Fitting a helical minibinder to an SRPBCC domain

How does a small, water-soluble protein take hold of a surface made mostly of hydrocarbon? That is the problem posed by this site on an SRPBCC domain-containing protein from Chlorobaculum. Leucines, isoleucines, valines, prolines and aromatic rings are spread across its strands, loops and helices, with few polar side chains to steer a partner into place.

The target sequence: MNSIRTEVIVDAPPEQVWAVLTGLDRYCEWNPCIRSVDGEGGPDQTLLITIRFAWLPPIRFKAQLDRFRQNEILGWRAVFLAGLFIGHHWFELHPLDSGSSTRFVHCETFDGLLSTPIFVVLSGLFRQGYTAMNRALKTRVEQK

The starting design, an 83-residue minibinder: SEELEQFAKVLLAAVRKAKKVEKALGGKDKELQKAMDDIEKRLEKELKDGDVTLAKVAKNIPAVPAAHVKVMAKVRKKAAEAN

A model of the two together, with the target as the first chain:
Amino acid sequence: MNSIRTEVIVDAPPEQVWAVLTGLDRYCEWNPCIRSVDGEGGPDQTLLITIRFAWLPPIRFKAQLDRFRQNEILGWRAVFLAGLFIGHHWFELHPLDSGSSTRFVHCETFDGLLSTPIFVVLSGLFRQGYTAMNRALKTRVEQK
Amino acid sequence: SEELEQFAKVLLAAVRKAKKVEKALGGKDKELQKAMDDIEKRLEKELKDGDVTLAKVAKNIPAVPAAHVKVMAKVRKKAAEAN
């Protein structure tokens, strides 16, 4: 399975991490990778996301918010190239230290006939970007 | 469409990066250089002409990663020789 899993420990309760993650209009202030997230109305909210990985040009795309449980999980699915490339992206929040700290888990899996050739080239850039994002999240949450 | 053009631009950036890395390694693999040049020129023409279709993007996606894999194998080989 083509997948990426990165983690960071945040010295704050899950609700404080959640507040930053769900402040979608402020991603540009702290997130070096996910540069913006704009919501559209609907039962499974459509998001318009701009991402930037290292030396690649920025990419803007639509995604469906398909995982949302307060203080626990936030995630979206993006379908590209008529289903030939599909990204399933989510964040998990796990309480630590009786809820005073959070294990933040950042995951993505890839499906579709073109997922393997794309993953071969880009997975390193994805891992680097997500690791940088996780550190920026930690800094943003801990310094508020 | 905007999505197809974004993928073509990503592929163009990727092949241009691979060319830079191969040149930094000494630029000695003329077959790989020609293959990367051909892919780059094809992508440039498709973008210039506004002729970026799903079929063309789907064909270019395996080709650019294949060139990238060959360049990265050379990077690993050169690192191994330094040890």

All structures and binding effects described here are computed, and none has been measured.

At the start, the binder's first helix lies along the target's Trp55, Pro57, Ile59, Phe80, Leu81 and Phe85. Its third helix meets the target's Leu81, Leu84 and the helical stretch from Leu114 to Val121. Each variant is made from, and compared with, the best design so far, called the working design.

Q: What does Q6E + L54V do?

A: It brings a large predicted loss. Binder Gln6, in the first helix, rests on target Ile59 and hydrogen bonds to the Arg60 backbone, while binder Leu54, in the third, meets target Leu81 and Leu84. The variant cannot be placed reliably on the target. The added charge, the shorter side chain or both could be responsible.

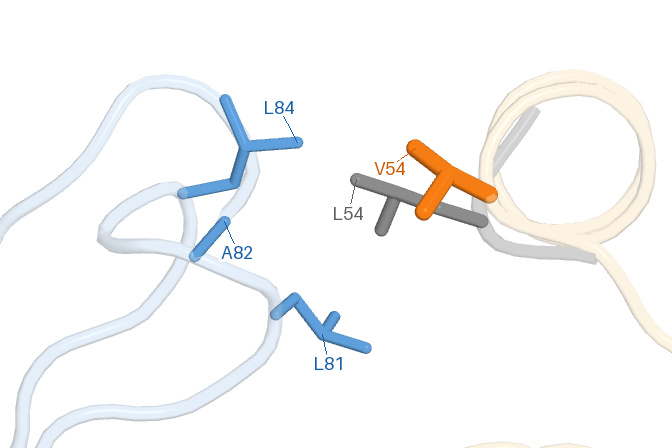
L54V near target Leu81, Ala82 and Leu84, overlaid on the earlier pose, with the old side chain gray, the new one orange and the target blue. Each close-up shows one of several predicted models, with close polar atoms joined by dashes; some don't hold up in repeat predictions, and the text doesn't count them.

Q: How does A14V fare in the first helix?

A: Predicted affinity is higher, and the edit joins the working design. Binder Ala14 only grazes target Trp55, whereas valine sits against both Trp55 and Val121. Its two extra carbons probably fill space between these nonpolar target residues.

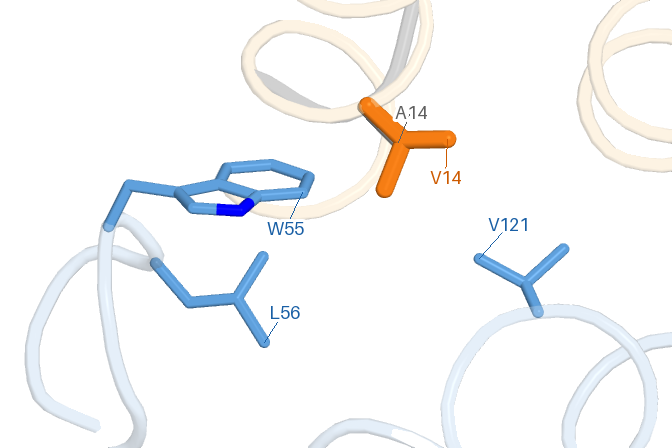
A14V beside target Trp55, Leu56 and Val121.

Q: What about V14E at the same position?

A: This is computed to be strongly unfavorable. Valine's contacts with target Trp55 and Val121 give way to a complex with no dependable arrangement. A likely reason is the cost of taking a carboxylate out of water and putting it among nonpolar groups. Valine stays.

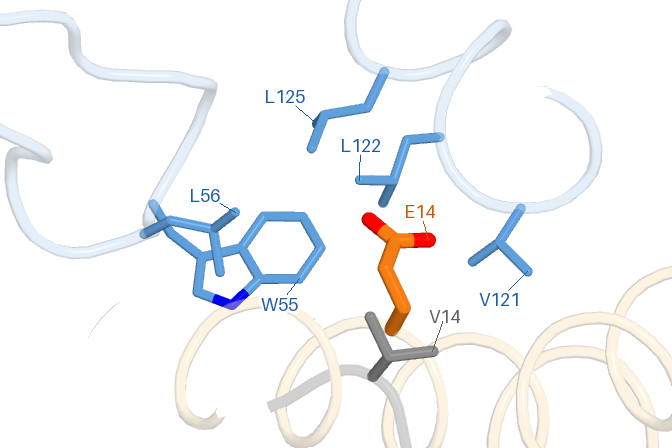
V14E with target Trp55, Leu56, Val121, Leu122 and Leu125.

Q: What happens with P62D in the third helix?

A: The edit is predicted to be helpful and is kept. Binder Pro62 skims target Pro117, and aspartate makes no lasting contact. Elsewhere, binder Leu54 regains its starting contact with target Leu84. The benefit may be indirect, since replacing proline restores a backbone NH that could steady the helix.

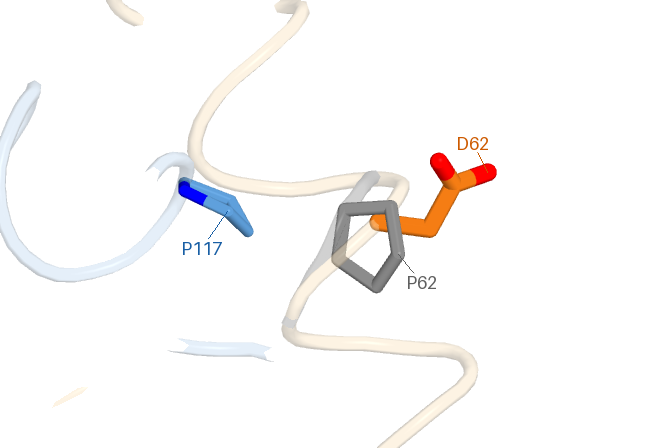
P62D near target Pro117.

Q: How does the third helix respond to V57G?

A: The variant is a far poorer predicted binder. Binder Val57 only brushes target Leu81, yet with glycine the binder's placement becomes uncertain. So light a contact hardly explains the loss. Glycine's flexibility may weaken the helix, or the missing side chain may leave a gap.

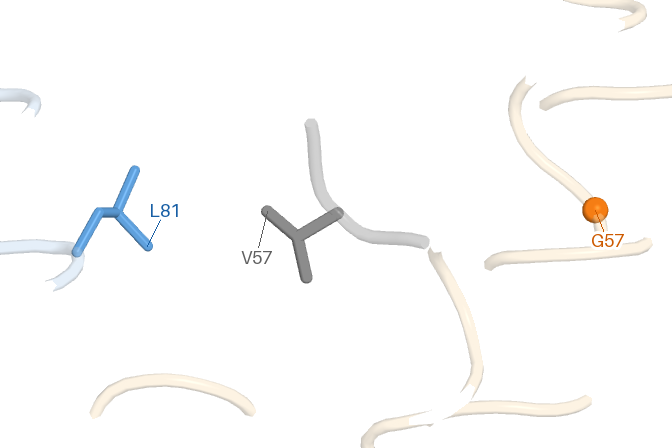
V57G near target Leu81, overlaid on the earlier pose.

Q: What comes of V10L + K17G, both in the first helix?

A: Predicted affinity is lower. Binder residue 10 keeps target Ile59 but trades Pro57 for Leu56. Glycine removes binder Lys17's contact with target Trp55, and binder Val14 loses that ring too. Lysine's long hydrocarbon stem may be useful cover for the ring, but the two edits' effects cannot be separated.

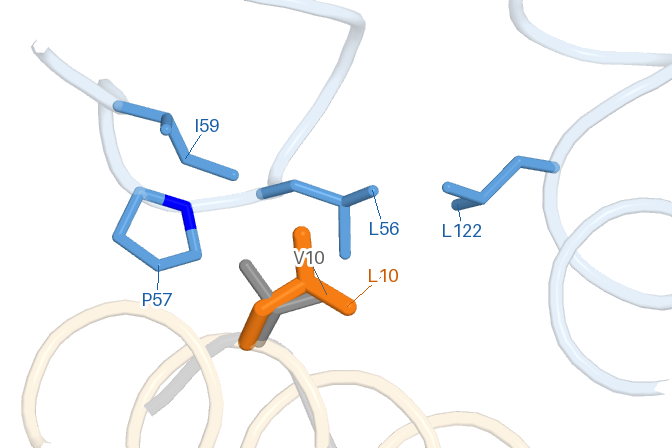
V10L among target Leu56, Pro57, Ile59 and Leu122.

Q: What is the effect of E3F, near the start of the first helix?

A: It is predicted to be harmful. Binder Glu3 lies against target Phe80 and hydrogen bonds to the Leu81 backbone. Phenylalanine reaches target Ile59, Phe80 and Leu81 but cannot make that bond. Binder Phe7 also leaves target Phe80, Leu81 and Phe85 for Ile118, which suggests that the two binder rings compete for one patch.

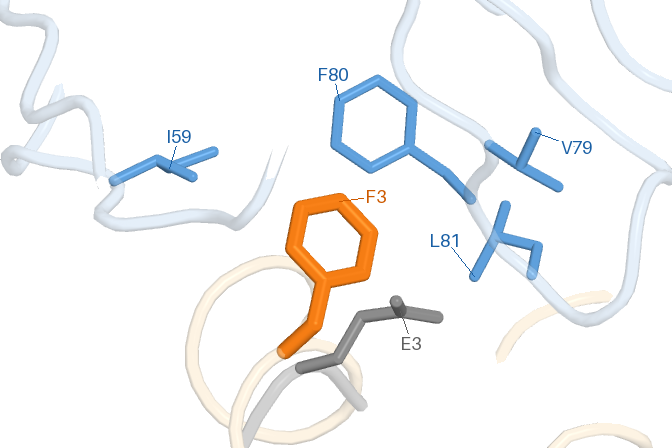
E3F with target Ile59, Val79, Phe80 and Leu81.

Q: Where does I61V, in the third helix, leave the design?

A: Predicted binding is about the same, and isoleucine is retained. Both side chains touch target Leu114, Pro117 and Ile118, so a branched nonpolar residue one carbon smaller appears sufficient here.

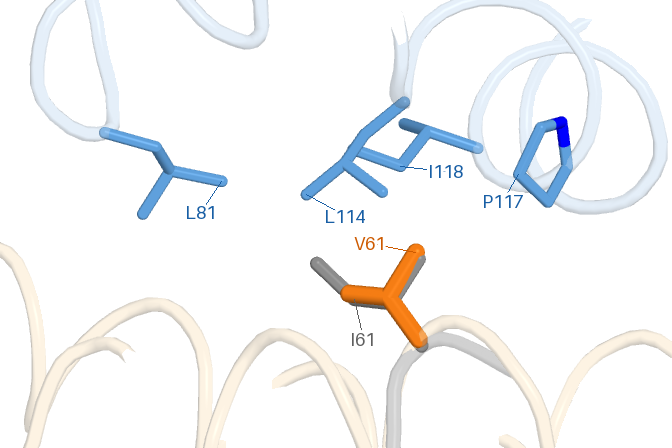
I61V with target Leu81, Leu114, Pro117 and Ile118.

Q: And V57W?

A: The result is a large predicted loss. Tryptophan goes beyond valine's light touch to engage target Leu81 and Leu114, and binder Glu3 and Leu4 also settle against target Leu81. However, binder Leu54 loses target Leu81 and Leu84, and binder Ile61 loses target Leu114. The big ring seems to make room by displacing its neighbors.

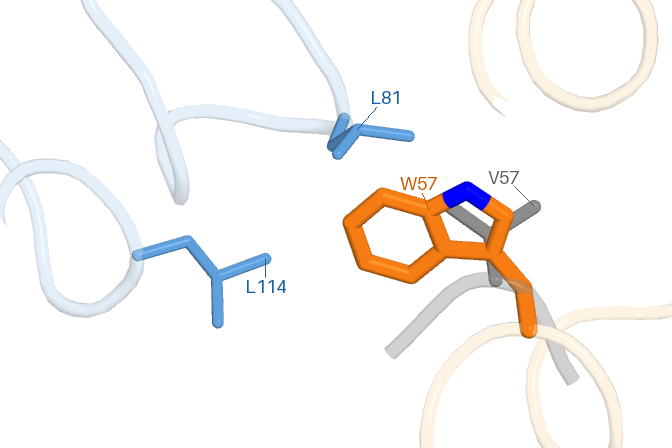
V57W beside target Leu81 and Leu114.

Q: How do the edits in E3F + F7V behave together?

A: They are computed to be strongly unfavorable. Binder Phe3 again meets target Ile59, Phe80 and Leu81 without glutamate's hydrogen bond. Binder Val7 keeps none of Phe7's contacts with target Phe80, Leu81 and Phe85, although binder Val10 picks up target Leu56. A ring at position 3 apparently cannot stand in for one at position 7.

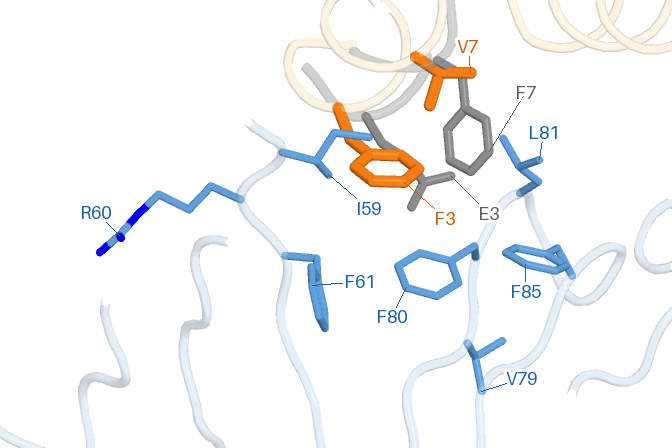
E3F + F7V with target residues including Ile59, Phe80, Leu81 and Phe85.

Q: What does Q6E + L54Y give?

A: Predicted affinity is far lower. Binder Glu6 preserves glutamine's contact with target Ile59 and its bond to the Arg60 backbone, and now also leans on that arginine. Binder Tyr54 keeps target Leu81 but exchanges Leu84 for Ala82. Binder Val10 gains target Leu56, while binder Val14 loses target Trp55. Tyrosine may fit poorly, but Q6E is never tested alone and could share the blame.

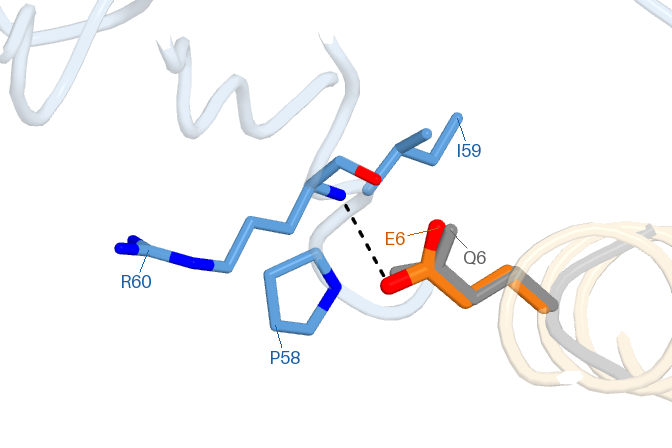
Q6E beside target Pro58, Ile59 and Arg60.

Q: How does E3Y + F7A compare with the working design?

A: It is a much poorer predicted binder. Binder Tyr3 leaves target Phe80 and Leu81 to touch Phe61 and hydrogen bond to the Lys62 backbone. Of Phe7's former contacts, binder Ala7 retains only a glancing one with target Leu81. The new bond probably cannot make up for uncovering this nonpolar patch.

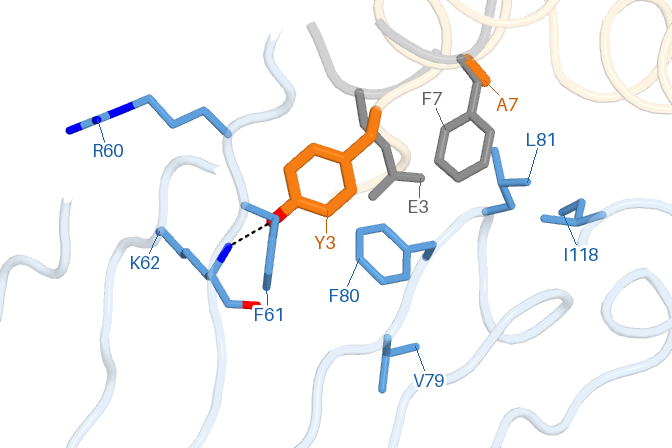
E3Y + F7A with target residues including Phe61, Lys62, Phe80 and Leu81.

Q: What about E46A, in the second helix?

A: It brings a predicted loss. Neither side chain has a persistent contact with the target, so the interface does not explain the result. Glutamate may contribute to charge interactions within the binder.

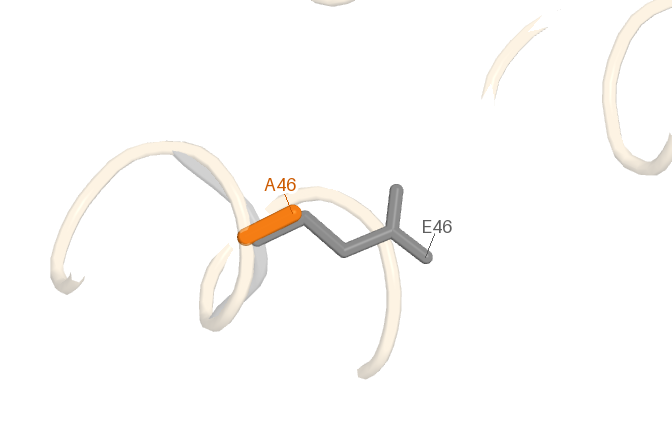
E46A, with no target residue close enough to draw.

Q: What does P65F do in the third helix?

A: It yields a predicted gain and is carried forward. Phenylalanine keeps proline's contacts with target Pro117 and Val121 and adds Val120. Binder His68 now touches target Val120 too and hydrogen bonds to its backbone. Binder Val10 gains target Leu56, while binder Val14 loses target Trp55. Broader nonpolar coverage and a more regular helix could both contribute.

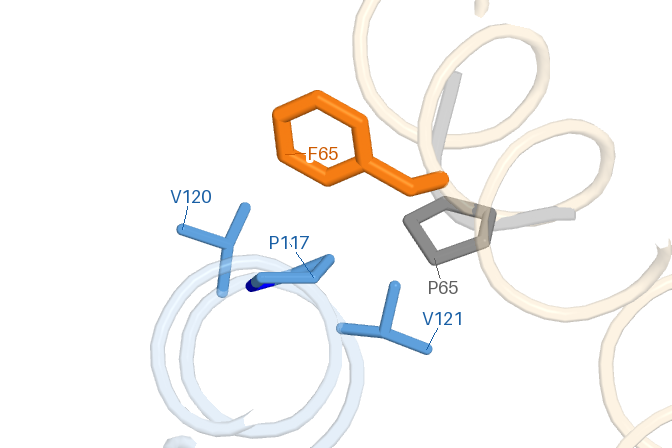
P65F with target Pro117, Val120 and Val121.

Q: How does L54W fare?

A: It is predicted to be very harmful. Tryptophan keeps leucine's partners, target Leu81 and Leu84, and adds Ala82. Farther along, binder Ile61 loses target Pro117 and Ile118, and binder His68 loses its bond to target Val120. Extra bulk at one end may lever the third helix out of position.

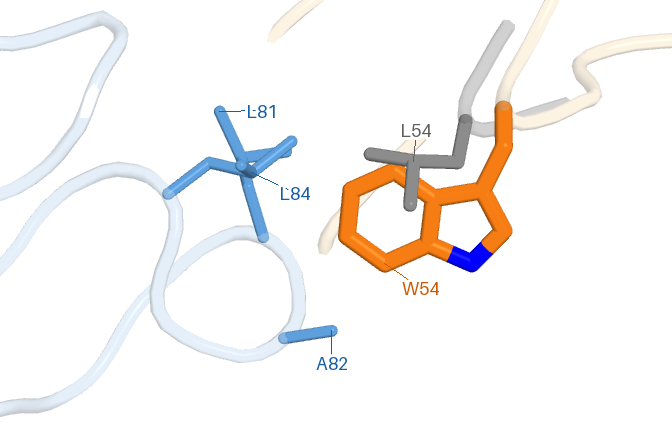
L54W beside target Leu81, Ala82 and Leu84.

Q: What follows from N83Q, at the binder's tail?

A: The edit is predicted to be harmless, but offers no clear gain and is not kept. Neither amide has a stable contact with the target, consistent with an extra carbon mattering little here.

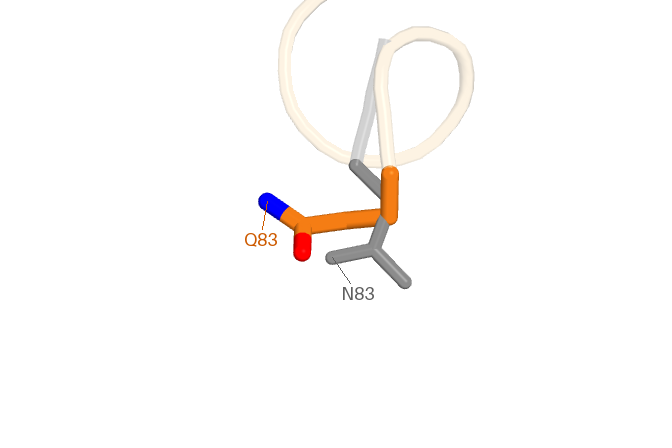
N83Q, with no target residue near enough to show.

Q: What happens with F7W + V64I, in the first and third helices?

A: The pair is computed to be favorable, and both edits enter the working design. Binder Trp7 holds phenylalanine's contacts with target Phe80, Leu81 and Phe85 and extends to Ile118. Binder Ile64 reaches target Val121, where valine had no regular partner. Binder Val57 settles onto target Leu81, while binder Val14 loses target Val121. Both larger side chains plausibly fill spare room, but neither can be credited alone.

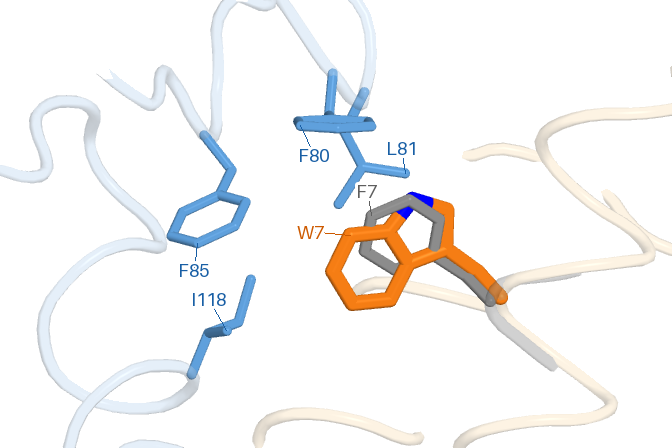
F7W among target Phe80, Leu81, Phe85 and Ile118.

Q: What is the effect of E3M?

A: Predicted affinity is essentially unchanged, so glutamate stays. Methionine gives up the hydrogen bond to target Leu81, keeps Phe80 and adds Phe61. The bond therefore looks replaceable, perhaps because a flexible nonpolar chain can compensate without crowding binder residue 7.

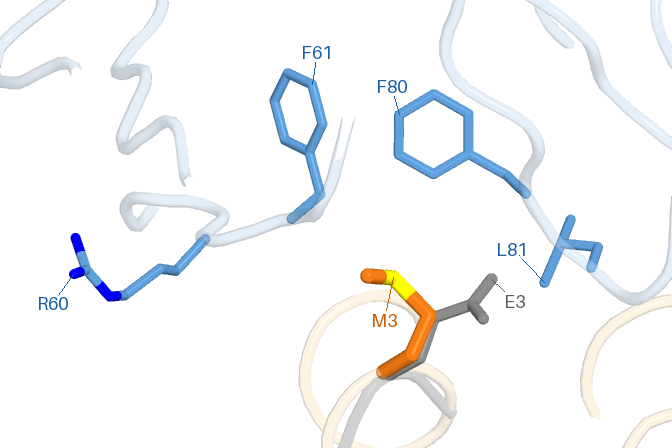
E3M with target Arg60, Phe61, Phe80 and Leu81.

Q: And E31K, in the second helix?

A: The charge reversal is computed to be roughly neutral and is not adopted. Neither glutamate nor lysine engages the target consistently from this position.

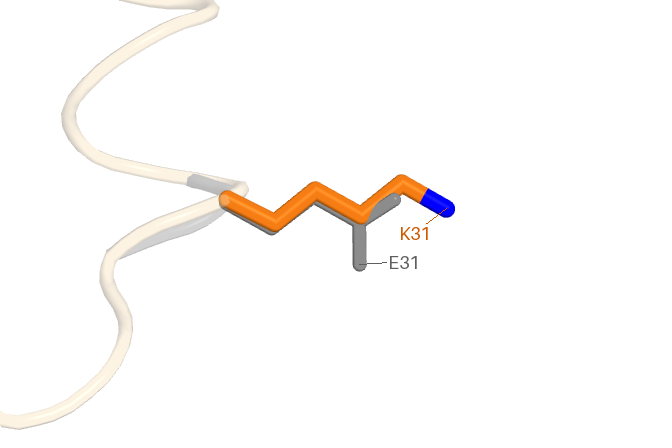
E31K, with no target residue within drawing range.

The best design overall carries F7W + A14V + P62D + V64I + P65F. It is a far better predicted binder than the starting design, and its interface is modelled with confidence.

Its sequence: SEELEQWAKVLLAVVRKAKKVEKALGGKDKELQKAMDDIEKRLEKELKDGDVTLAKVAKNIDAIFAAHVKVMAKVRKKAAEAN

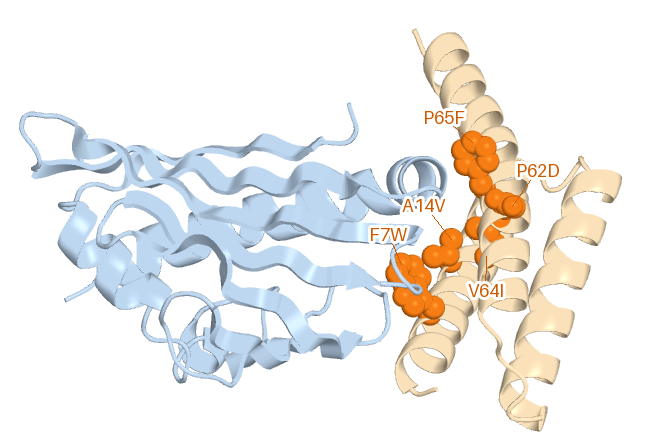
The whole final complex, with the target pale blue, the binder pale orange and the side chains that differ from the start as orange spheres.

The predictions favor two helices presenting closely fitted nonpolar side chains, with hydrogen bonds directed at the target's backbone. In the first helix, binder position 7 suits a large aromatic residue, with tryptophan spanning target Phe80, Leu81, Phe85 and Ile118. Binder Val10 covers target Leu56, Pro57 and Ile59, while binder Ala13 and Lys17 meet target Trp55. Valine is preferred to alanine or glutamate at binder position 14, although its direct contacts do not persist in the final model.

In the third helix, the predictions favor medium aliphatic side chains: leucine at 54 and valine at 57 against target Leu81, and isoleucine or valine at 61 against target Pro117 and Ile118. Binder Ile64 and Phe65 cover the area around target Val121, and aspartate is preferred to proline at binder position 62. Binder Glu3, Gln6 and His68 bond to the backbone of target Leu81, Arg60 and Val120, respectively, though methionine does about as well at position 3.

The predictions argue against tryptophan at binder positions 54 and 57, glycine at 57, a negative charge at 14, phenylalanine at 3 and alanine at 46. Small residues at 7 and glutamate at 6 also look risky, though they appear only in paired edits. On this target, added bulk is expected to help where it fills open space, and to hurt where it pushes well-placed neighbors off the surface.